A patch of leucines, isoleucines and phenylalanines interspersed with lysine and arginine poses an awkward problem: a partner must cover greasy surface while accommodating the charges beside it. This largely helical site belonged to dTMP kinase from Methanocella, and the starting point was a 71-residue minibinder with two helices.

Target sequence: MRFIVIDGLDGSGKDTQARLLKEYLAKSGNHIVIRAHPAQDNCLGRISKKALMSHGQLMRMVATLFYGFDVIRSILLYCKGDNTVIFVRYIMASAYLPRPIIKPVYAIVSRVLPTSDEMFFLDVAPEEALRRVKARGEAEEMFETLPHMEKVRGRALLITKGWKVIDGNGPPEQVFQRILDGLQR

Starting binder: MSRRQRRMKFLVRITIAALKAVKDVVEAILKHDRENGHHGDDDTSEDLEELLADVEEELEEFEELERALDE

Folding the sequences together gives this model.
Amino acid sequence: MRFIVIDGLDGSGKDTQARLLKEYLAKSGNHIVIRAHPAQDNCLGRISKKALMSHGQLMRMVATLFYGFDVIRSILLYCKGDNTVIFVRYIMASAYLPRPIIKPVYAIVSRVLPTSDEMFFLDVAPEEALRRVKARGEAEEMFETLPHMEKVRGRALLITKGWKVIDGNGPPEQVFQRILDGLQR
Amino acid sequence: MSRRQRRMKFLVRITIAALKAVKDVVEAILKHDRENGHHGDDDTSEDLEELLADVEEELEEFEELERALDE
């Protein structure tokens, strides 16, 4: 079982890079599973996403809790056997928590949940990430403003120990090459 | 039992406990609403009933995973 993580803020190119990585790895005949969280193929992920689209601190807590349930479900169902598993959005979601508890929660979560040497954080300038999000034309998800993205990026950088931080700016193929250079094999 | 298997067992058990707590809270809210004379065409009541059904479905799935890990 091979466990790869691609994480980063909204608009960082996570989904594009995961698709490229799946296509690349599939050439060797491996069975590749992508789990993008919150996943929409189960109730836990759907509840989490629905709560993220709501306002208020209570809804943010519900979203976080059910996001965690969805992630655990993915671990239990897919992180087994001879699978190569690519998670999109994983424990870096801790950066969305209130600042005083980010590091303690991350320390607990990273000890309890599986990690690997192939965990990538796509670091994109907040202005560029916001431009990419708005270009997609999707409904505004919770807190998609420039000050908010700047704040969450700063918080995410506090918990990147053990992650391969990838410059996510520029054309997708250049970013993908940087990810390939960080793979273990 | 391997370290990985112990971790998976721990994760499934804490998830079951958390989902049961959510279920108990939702049931208590629904009971309170019924005792105060609200009728069942309230949008909030229907949303909570739907959430309860979803939580019960996921509890069953996790309980099956727990049993599989015990074997």
């Amino acid at each position: 079982m091979r466990f790869i993580v691609i994480d980063g803020l909204d608009g960082s190119g996570k989904d594009t890079q995961a698709r490229l990585l799946k296509e690349y790895l599939a050439k060797s005949g491996n069975h590749i599973v992508i789990r993008a969280h919150p996943a929409q193929d189960n109730c836990l992920g759907r509840i989490s996403k629905k709560a993220l689209m709501s306002h208020g601190q209570l809804m943010r807590m519900v979203a976080t809790l059910f996001y965690g349930f969805d992630v655990i479900r993915s671990i239990l169902l897919y992180c087994k056997g001879d699978n190569t598993v690519i998670f999109v959005r994983y424990i870096m979601a801790s950066a969305y928590l209130p600042r005083p508890i980010i590091k303690p929660v991350y320390a607990i979560v990273s000890r309890v949940l599986p990690t690997s040497d192939e965990m990538f954080f796509l670091d994109v300038a907040p202005e560029e990430a916001l431009r990419r999000v708005k270009a997609r034309g999707e409904a505004e998800e919770m807190f998609e403003t420039l000050p908010h993205m700047e704040k969450v990026r700063g918080r995410a950088l506090l918990i990147t120990k053990g992650w391969k931080v990838i410059d996510g700016n520029g054309p997708p193929e250049q970013v993908f090459q940087r990810i390939l250079d960080g793979l273990q094999r | 039992m391997s370290r990985r298997q112990r971790r998976m067992k721990f994760l499934v058990r804490i998830t079951i406990a958390a989902l049961k707590a959510v279920k108990d809270v939702v049931e208590a809210i629904l009971k309170h609403d019924r005792e105060n004379g609200h009728h069942g065409d309230d949008d909030t009541s229907e949303d909570l009933e739907e959430l309860l059904a979803d939580v019960e479905e996921e509890l069953e799935e996790f309980e099956e995973l727990e049993r599989a890990l015990d074997e």

All structures were computed, and the effect of each substitution was inferred from the predicted interface rather than measured. Substitutions always refer to the binder.

## Mutant 1: E61D/L69V

E61D/L69V shortened two side chains on helix 2, whose contacts were unknown because the starting design had no reliable pose. Relative to that design, the pair seemed to disfavor complex formation. The mutant could not be placed reliably either, leaving no structural explanation.

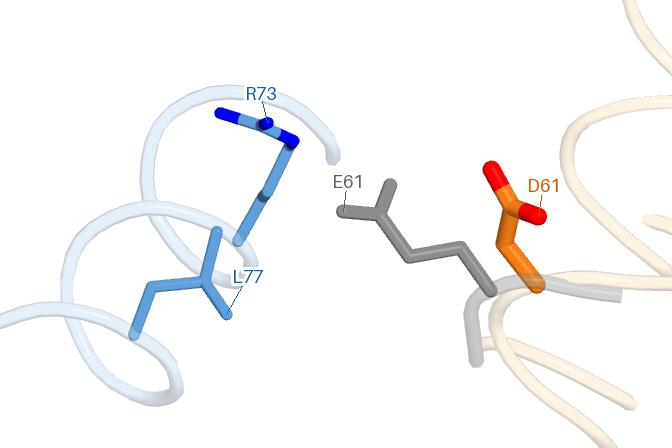
E61D near target R73 and L77, with the old side chain gray, the new one orange and target residues blue. In every panel, a dashed line is a polar contact in that particular model; the discussion ignores those that don't recur across predictions.

## Mutant 2: L11M

L11M exchanged a branched helix 1 side chain, with no assignable partner, for a flexible one. Introducing it was predicted to lower binding. The pose remained uncertain, and so did the cause.

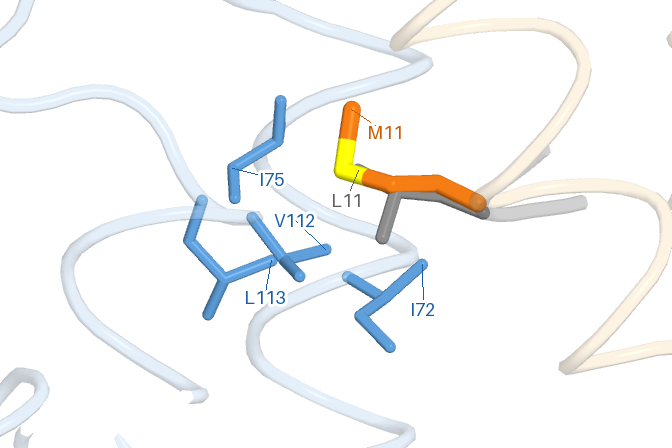
L11M with target I72, I75, V112 and L113.

## Mutant 3: E58D

E58D drew a helix 2 carboxylate, also without known contacts, closer to the backbone. The variant showed reduced predicted binding. Aspartate suits helices less well than glutamate, but no dependable pose emerged to support a reason.

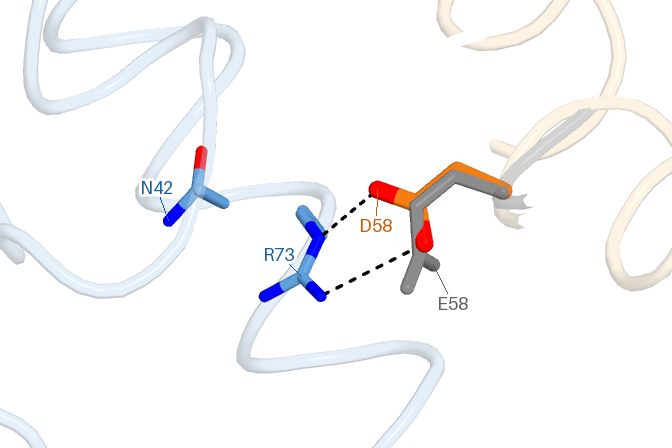
E58D with target N42 and R73, the old binder laid onto the new pose.

## Mutant 4: A21R

A21R put a long cation on helix 1 in place of an alanine with no established contacts. In the calculation, it outperformed the start and became the working design. The complex now had a credible pose, yet R21 made no consistent contact with the target, so its effect was presumably indirect.

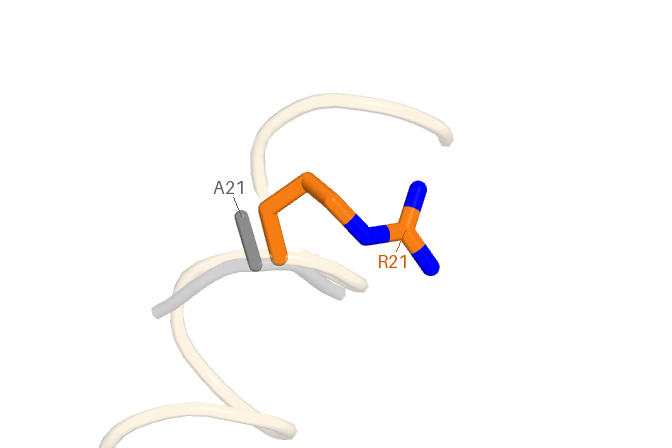
A21R, with no target residue near enough to draw.

## Mutant 5: F10L/L11A

F10L/L11A trimmed neighbors on helix 1, where F10 lay against target V112 and L11 against target I72 and L113. Modelled with the target, the mutant was seemingly a much weaker binder. Its pose became unreliable, probably because too little nonpolar surface remained to cover this patch, though neither substitution could be blamed alone.

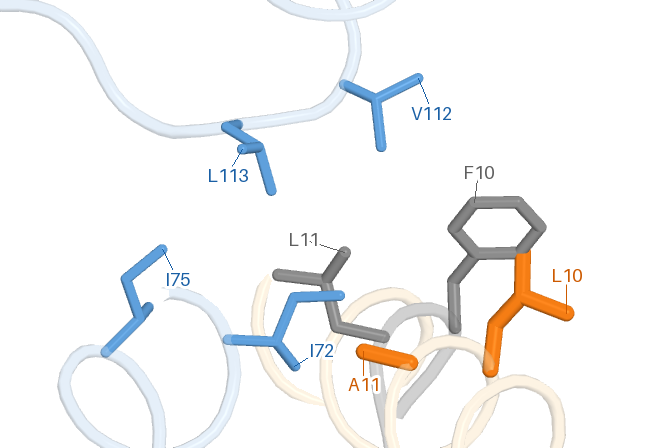
F10L/L11A with target I72, I75, V112 and L113.

## Mutant 6: L11V/E61K

L11V/E61K shortened the leucine touching target I72 and L113 and reversed the charge of E61, which formed a salt bridge with target R73. Against the working design, this seemed to disfavor complex formation strongly. No dependable pose survived. Valine may have fallen short of its partners, lysine may have been repelled by the arginine, or both.

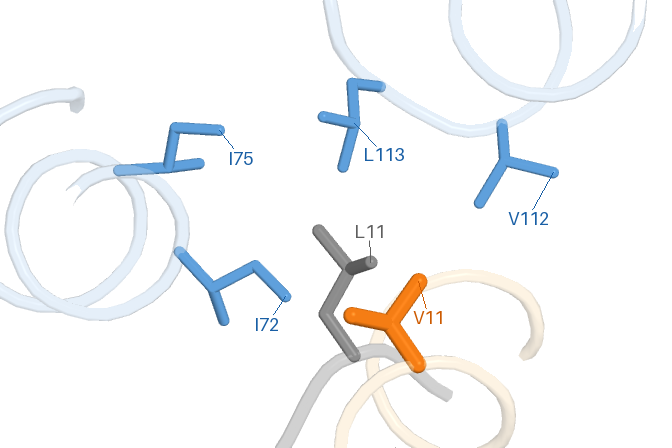
L11V with target I72, I75, V112 and L113.

## Mutant 7: R4W/F62I

R4W/F62I altered both helices. R4 had hydrogen-bonded to the backbone of target C79 and rested on target K80, while F62 contacted target L44, R73 and L76. The pair was predicted to lower binding sharply, and the pose became uncertain. Tryptophan could hardly reproduce arginine's reach to a loop backbone, and isoleucine, branched near the main chain, may have fitted poorly.

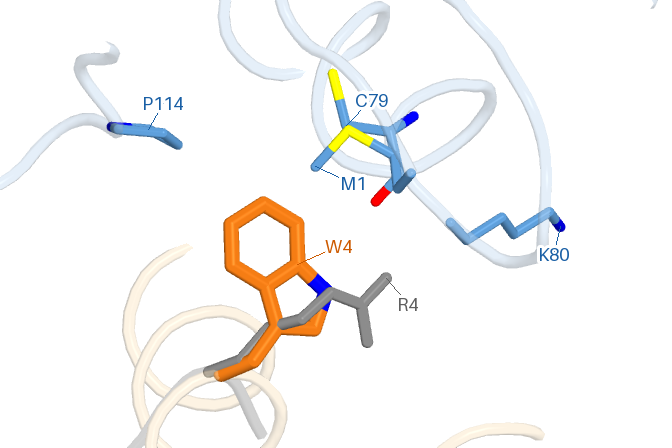
R4W with target M1, C79, K80 and P114.

## Mutant 8: L11A/F62D

L11A/F62D cut back the leucine on target I72 and L113 and replaced the ring on target L44, R73 and L76 with an acid. The variant showed greatly reduced predicted binding and could not be placed reliably. Both helices had lost hydrophobic surface, and a carboxylate between leucines was probably costly despite the nearby arginine.

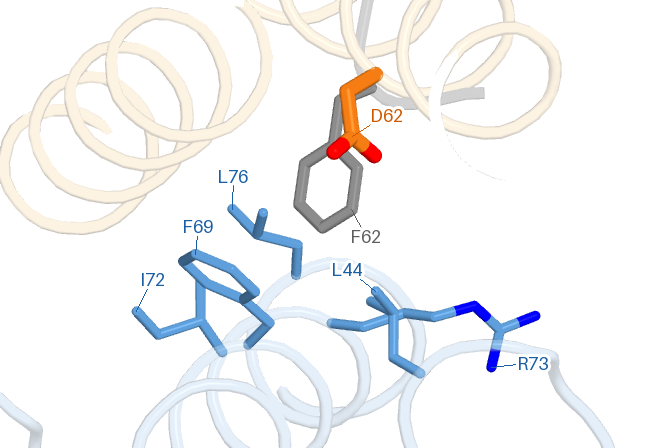
F62D with target L44, F69, I72, R73 and L76, the variant laid onto the earlier design's pose.

## Mutant 9: F10Y

F10Y added a hydroxyl to the ring resting on target V112. The modelled binder underperformed the working design. Y10 kept that contact, while binder E50 gained a salt bridge to target K50 and binder L51 reached target F66. These gains did not explain the decline, although the hydroxyl may have been unwelcome beside a valine.

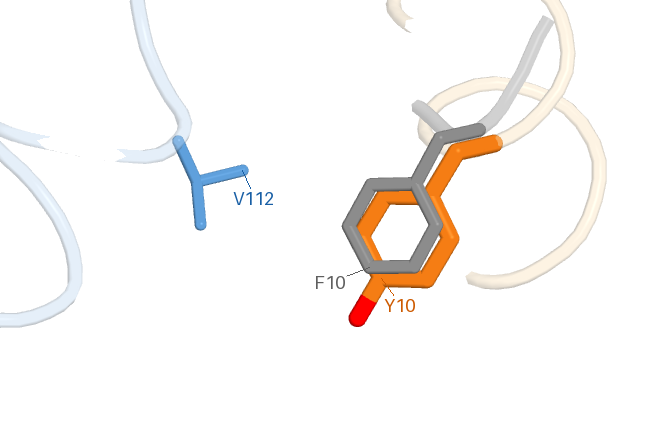
F10Y with target V112.

## Mutant 10: V22F/D54G

V22F/D54G enlarged a helix 1 valine that only grazed target L65 and F66, and removed a helix 2 side chain lying on target C43. In the model, this was seemingly a stronger binder, and it became the working design.

F22 and binder L19 now both packed against target F66. G54 merely brushed target C43 and I47, and binder E58 gained a hydrogen bond to the target's C43 backbone. The ring plausibly filled a hydrophobic gap while glycine let helix 2 settle, but their contributions were not separated.

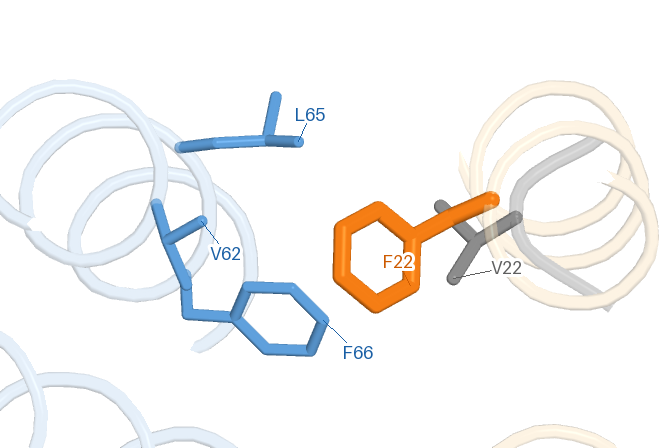
V22F with target V62, L65 and F66.

## Mutant 11: F22G/L51F/F62W

F22G/L51F/F62W removed the ring on target F66 and enlarged both L51, which touched target I47, and F62, which touched target L44, R73 and L76. Compared with the working design, the trio seemed to disfavor complex formation severely. The pose was no longer trustworthy, perhaps because helix 1 lost packing while helix 2 became crowded.

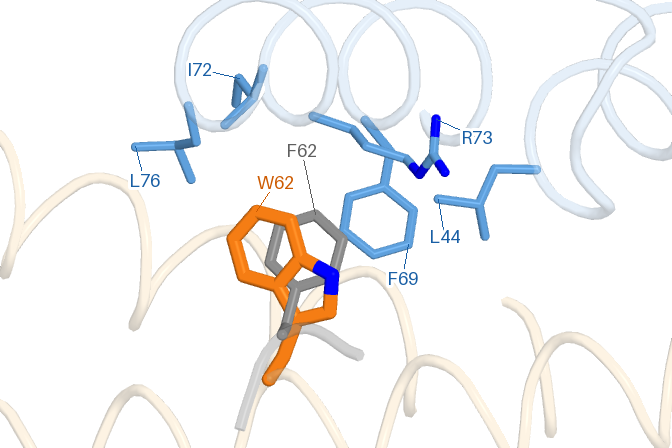
F62W with target L44, F69, I72, R73 and L76.

## Mutant 12: R4M/A18L

R4M/A18L replaced the arginine at target C79 and K80 and enlarged a helix 1 alanine facing target F69. Together they were predicted to lower binding. M4 shifted to target P114, which binder R7 left; L18 stayed on target F69, and binder L11 added target V112. Methionine cannot donate the side-chain hydrogen bond, a likely cost, and leucine may have been too bulky.

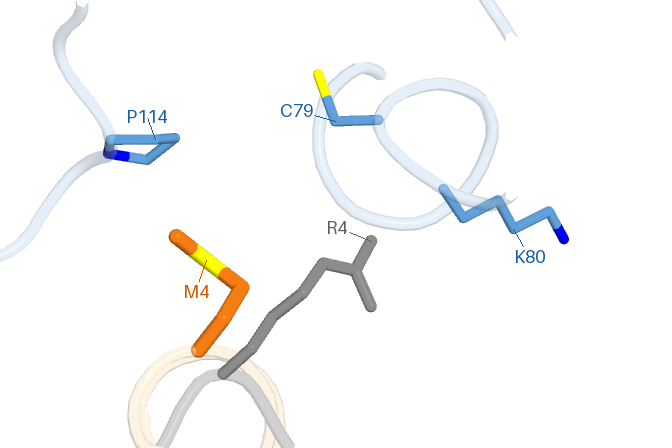
R4M with target C79, K80 and P114.

## Mutant 13: R7Y

R7Y placed an aromatic on helix 1 where arginine had leaned on target P114. The variant showed reduced predicted binding. Y7 touched target V112 and P114 and hydrogen-bonded to the V112 backbone, but binder F10 lost target V112, and binder L11 lost target I72 and L113. The tyrosine apparently gained its contacts by displacing more valuable ones.

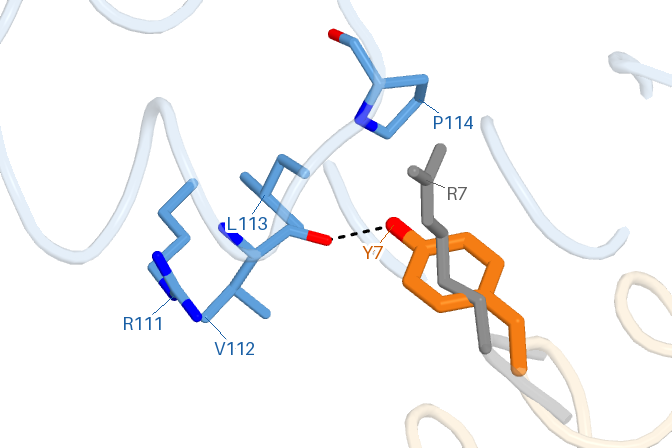
R7Y with target R111, V112, L113 and P114.

## Mutant 14: F22L/L51M

F22L/L51M changed the hydrophobes on target F66 and I47, respectively. The computed binder fell short of the working design. L22 still touched target F66 and M51 reached both residues, but binder L19 lost target F66 and binder R4 lost its backbone hydrogen bond. Losses so far apart suggested that helix 1 had shifted.

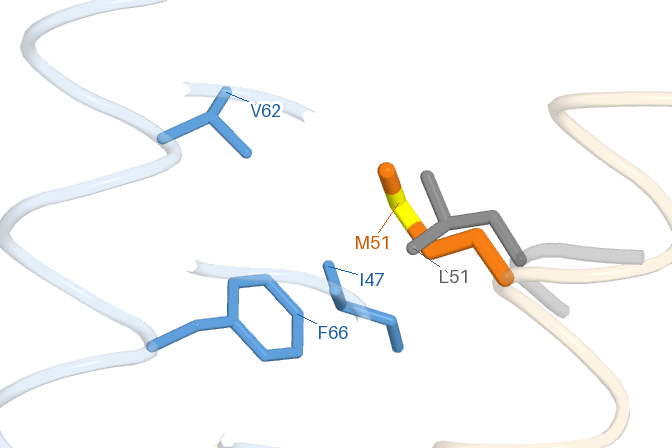
L51M with target I47, V62 and F66.

## Mutant 15: E56R/E58S

E56R/E58S replaced two helix 2 acids. E56 had no persistent partner, whereas E58 touched target C43 and L44, hydrogen-bonded to the C43 backbone and formed a salt bridge with target R73. Modelled in the complex, the mutant was seemingly a stronger binder, and it was carried forward.

R56 stayed out of the interface, S58 kept only target L44, and binder E57 picked up target C43. The contacts did not account for the gain, but the polar bonds of E58 appeared dispensable here.

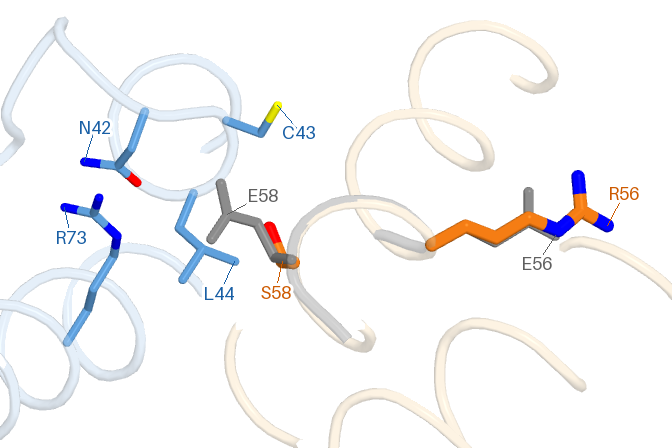
E56R/E58S with target N42, C43, L44 and R73.

## Mutant 16: L11F/V12I/E57R

L11F/V12I/E57R enlarged L11, on target I72 and L113, and V12, on target L76, and reversed the charge of E57, on target C43. Relative to the working design, these seemed to disfavor complex formation heavily, and no reliable pose remained. Overpacking was plausible: with the earlier substitutions at position 11, this hinted that leucine's shape mattered, though the other two changes clouded the inference.

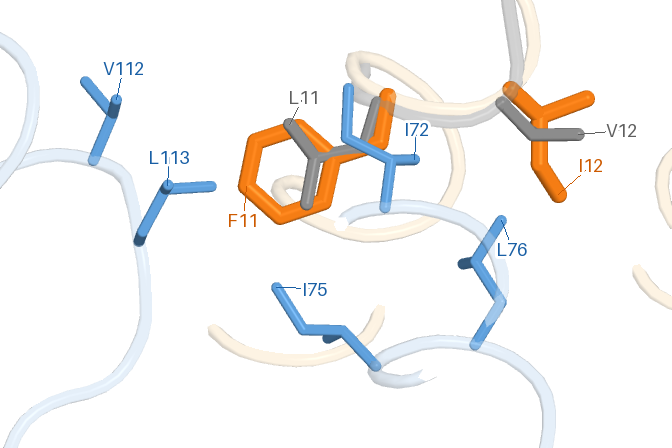
L11F/V12I with target I72, I75, L76, V112 and L113.

## Mutant 17: A18G/D42E/F62M

A18G/D42E/F62M removed the methyl on target F69, lengthened a helix 2 acid with no regular partner, and replaced the ring on target L44, R73 and L76. The combination was predicted to raise binding and became the working design.

G18 only skimmed target F69, E42 stayed clear, and M62 retained just target R73. Binder L19 gained target L44, while binder D47 lost a salt bridge to target K50. Smaller residues may have let the helices seat better, with flexible methionine fitting where isoleucine, aspartate and tryptophan perhaps had not. No mutant isolated any of these effects.

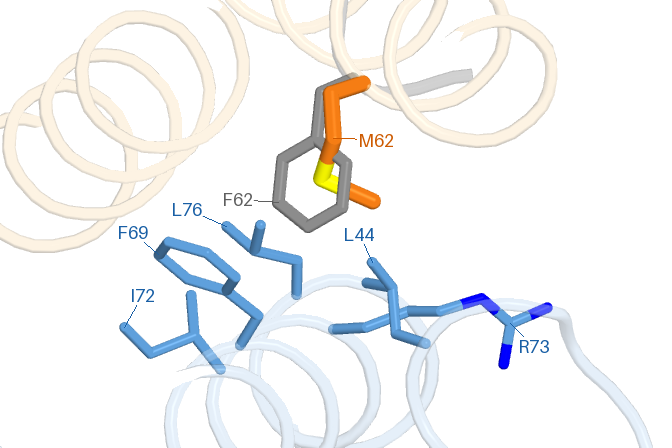
F62M with target L44, F69, I72, R73 and L76.

## What the target wants

The best design carried A18G/A21R/V22F/D42E/D54G/E56R/E58S/F62M, had a well-defined modelled interface and was predicted to bind far better than the start.

Final binder: MSRRQRRMKFLVRITIAGLKRFKDVVEAILKHDRENGHHGDEDTSEDLEELLAGVRESLEEMEELERALDE

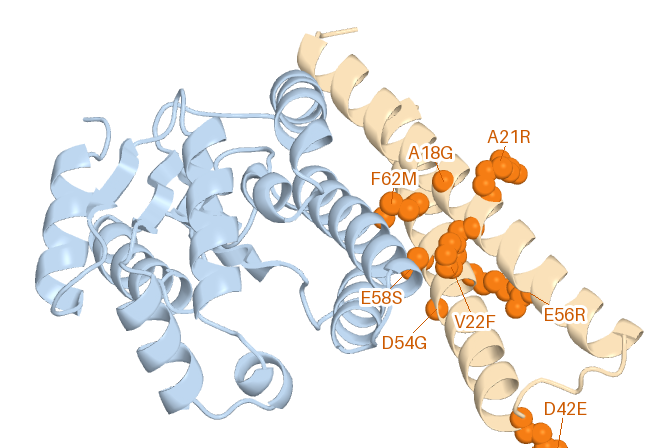
The final complex, with the target pale blue, the binder pale orange and side chains differing from the start as orange spheres.

The predictions favored a hydrophobic stripe along helix 1: phenylalanine at binder position 10 against target V112, leucine at 11 against target I72 and L113, and phenylalanine at 22 against target V62 and F66. Binder M8, V12, T15 and L19 completed it, covering target I75, L76, F69 and L44. Arginines at binder positions 4 and 7 reached the target's loop backbone at C79 and V112.

On helix 2, binder L51, V55 and L65 covered target I47, F66, L76 and L77, while binder E50 and E61 paired with target K50 and R73. The favored combinations had small residues at binder positions 18, 54 and 58, methionine at 62, and arginine at 21, off the interface.

The models argued against tyrosine at binder position 7 or 10 and, less certainly because substitutions mostly came together, against resizing L11, shrinking F22, replacing R4, reversing the charge of E61, or putting isoleucine, tryptophan or an acid at 62. Extra contacts were no guarantee of better predicted binding, particularly when they disturbed the packing of helix 1.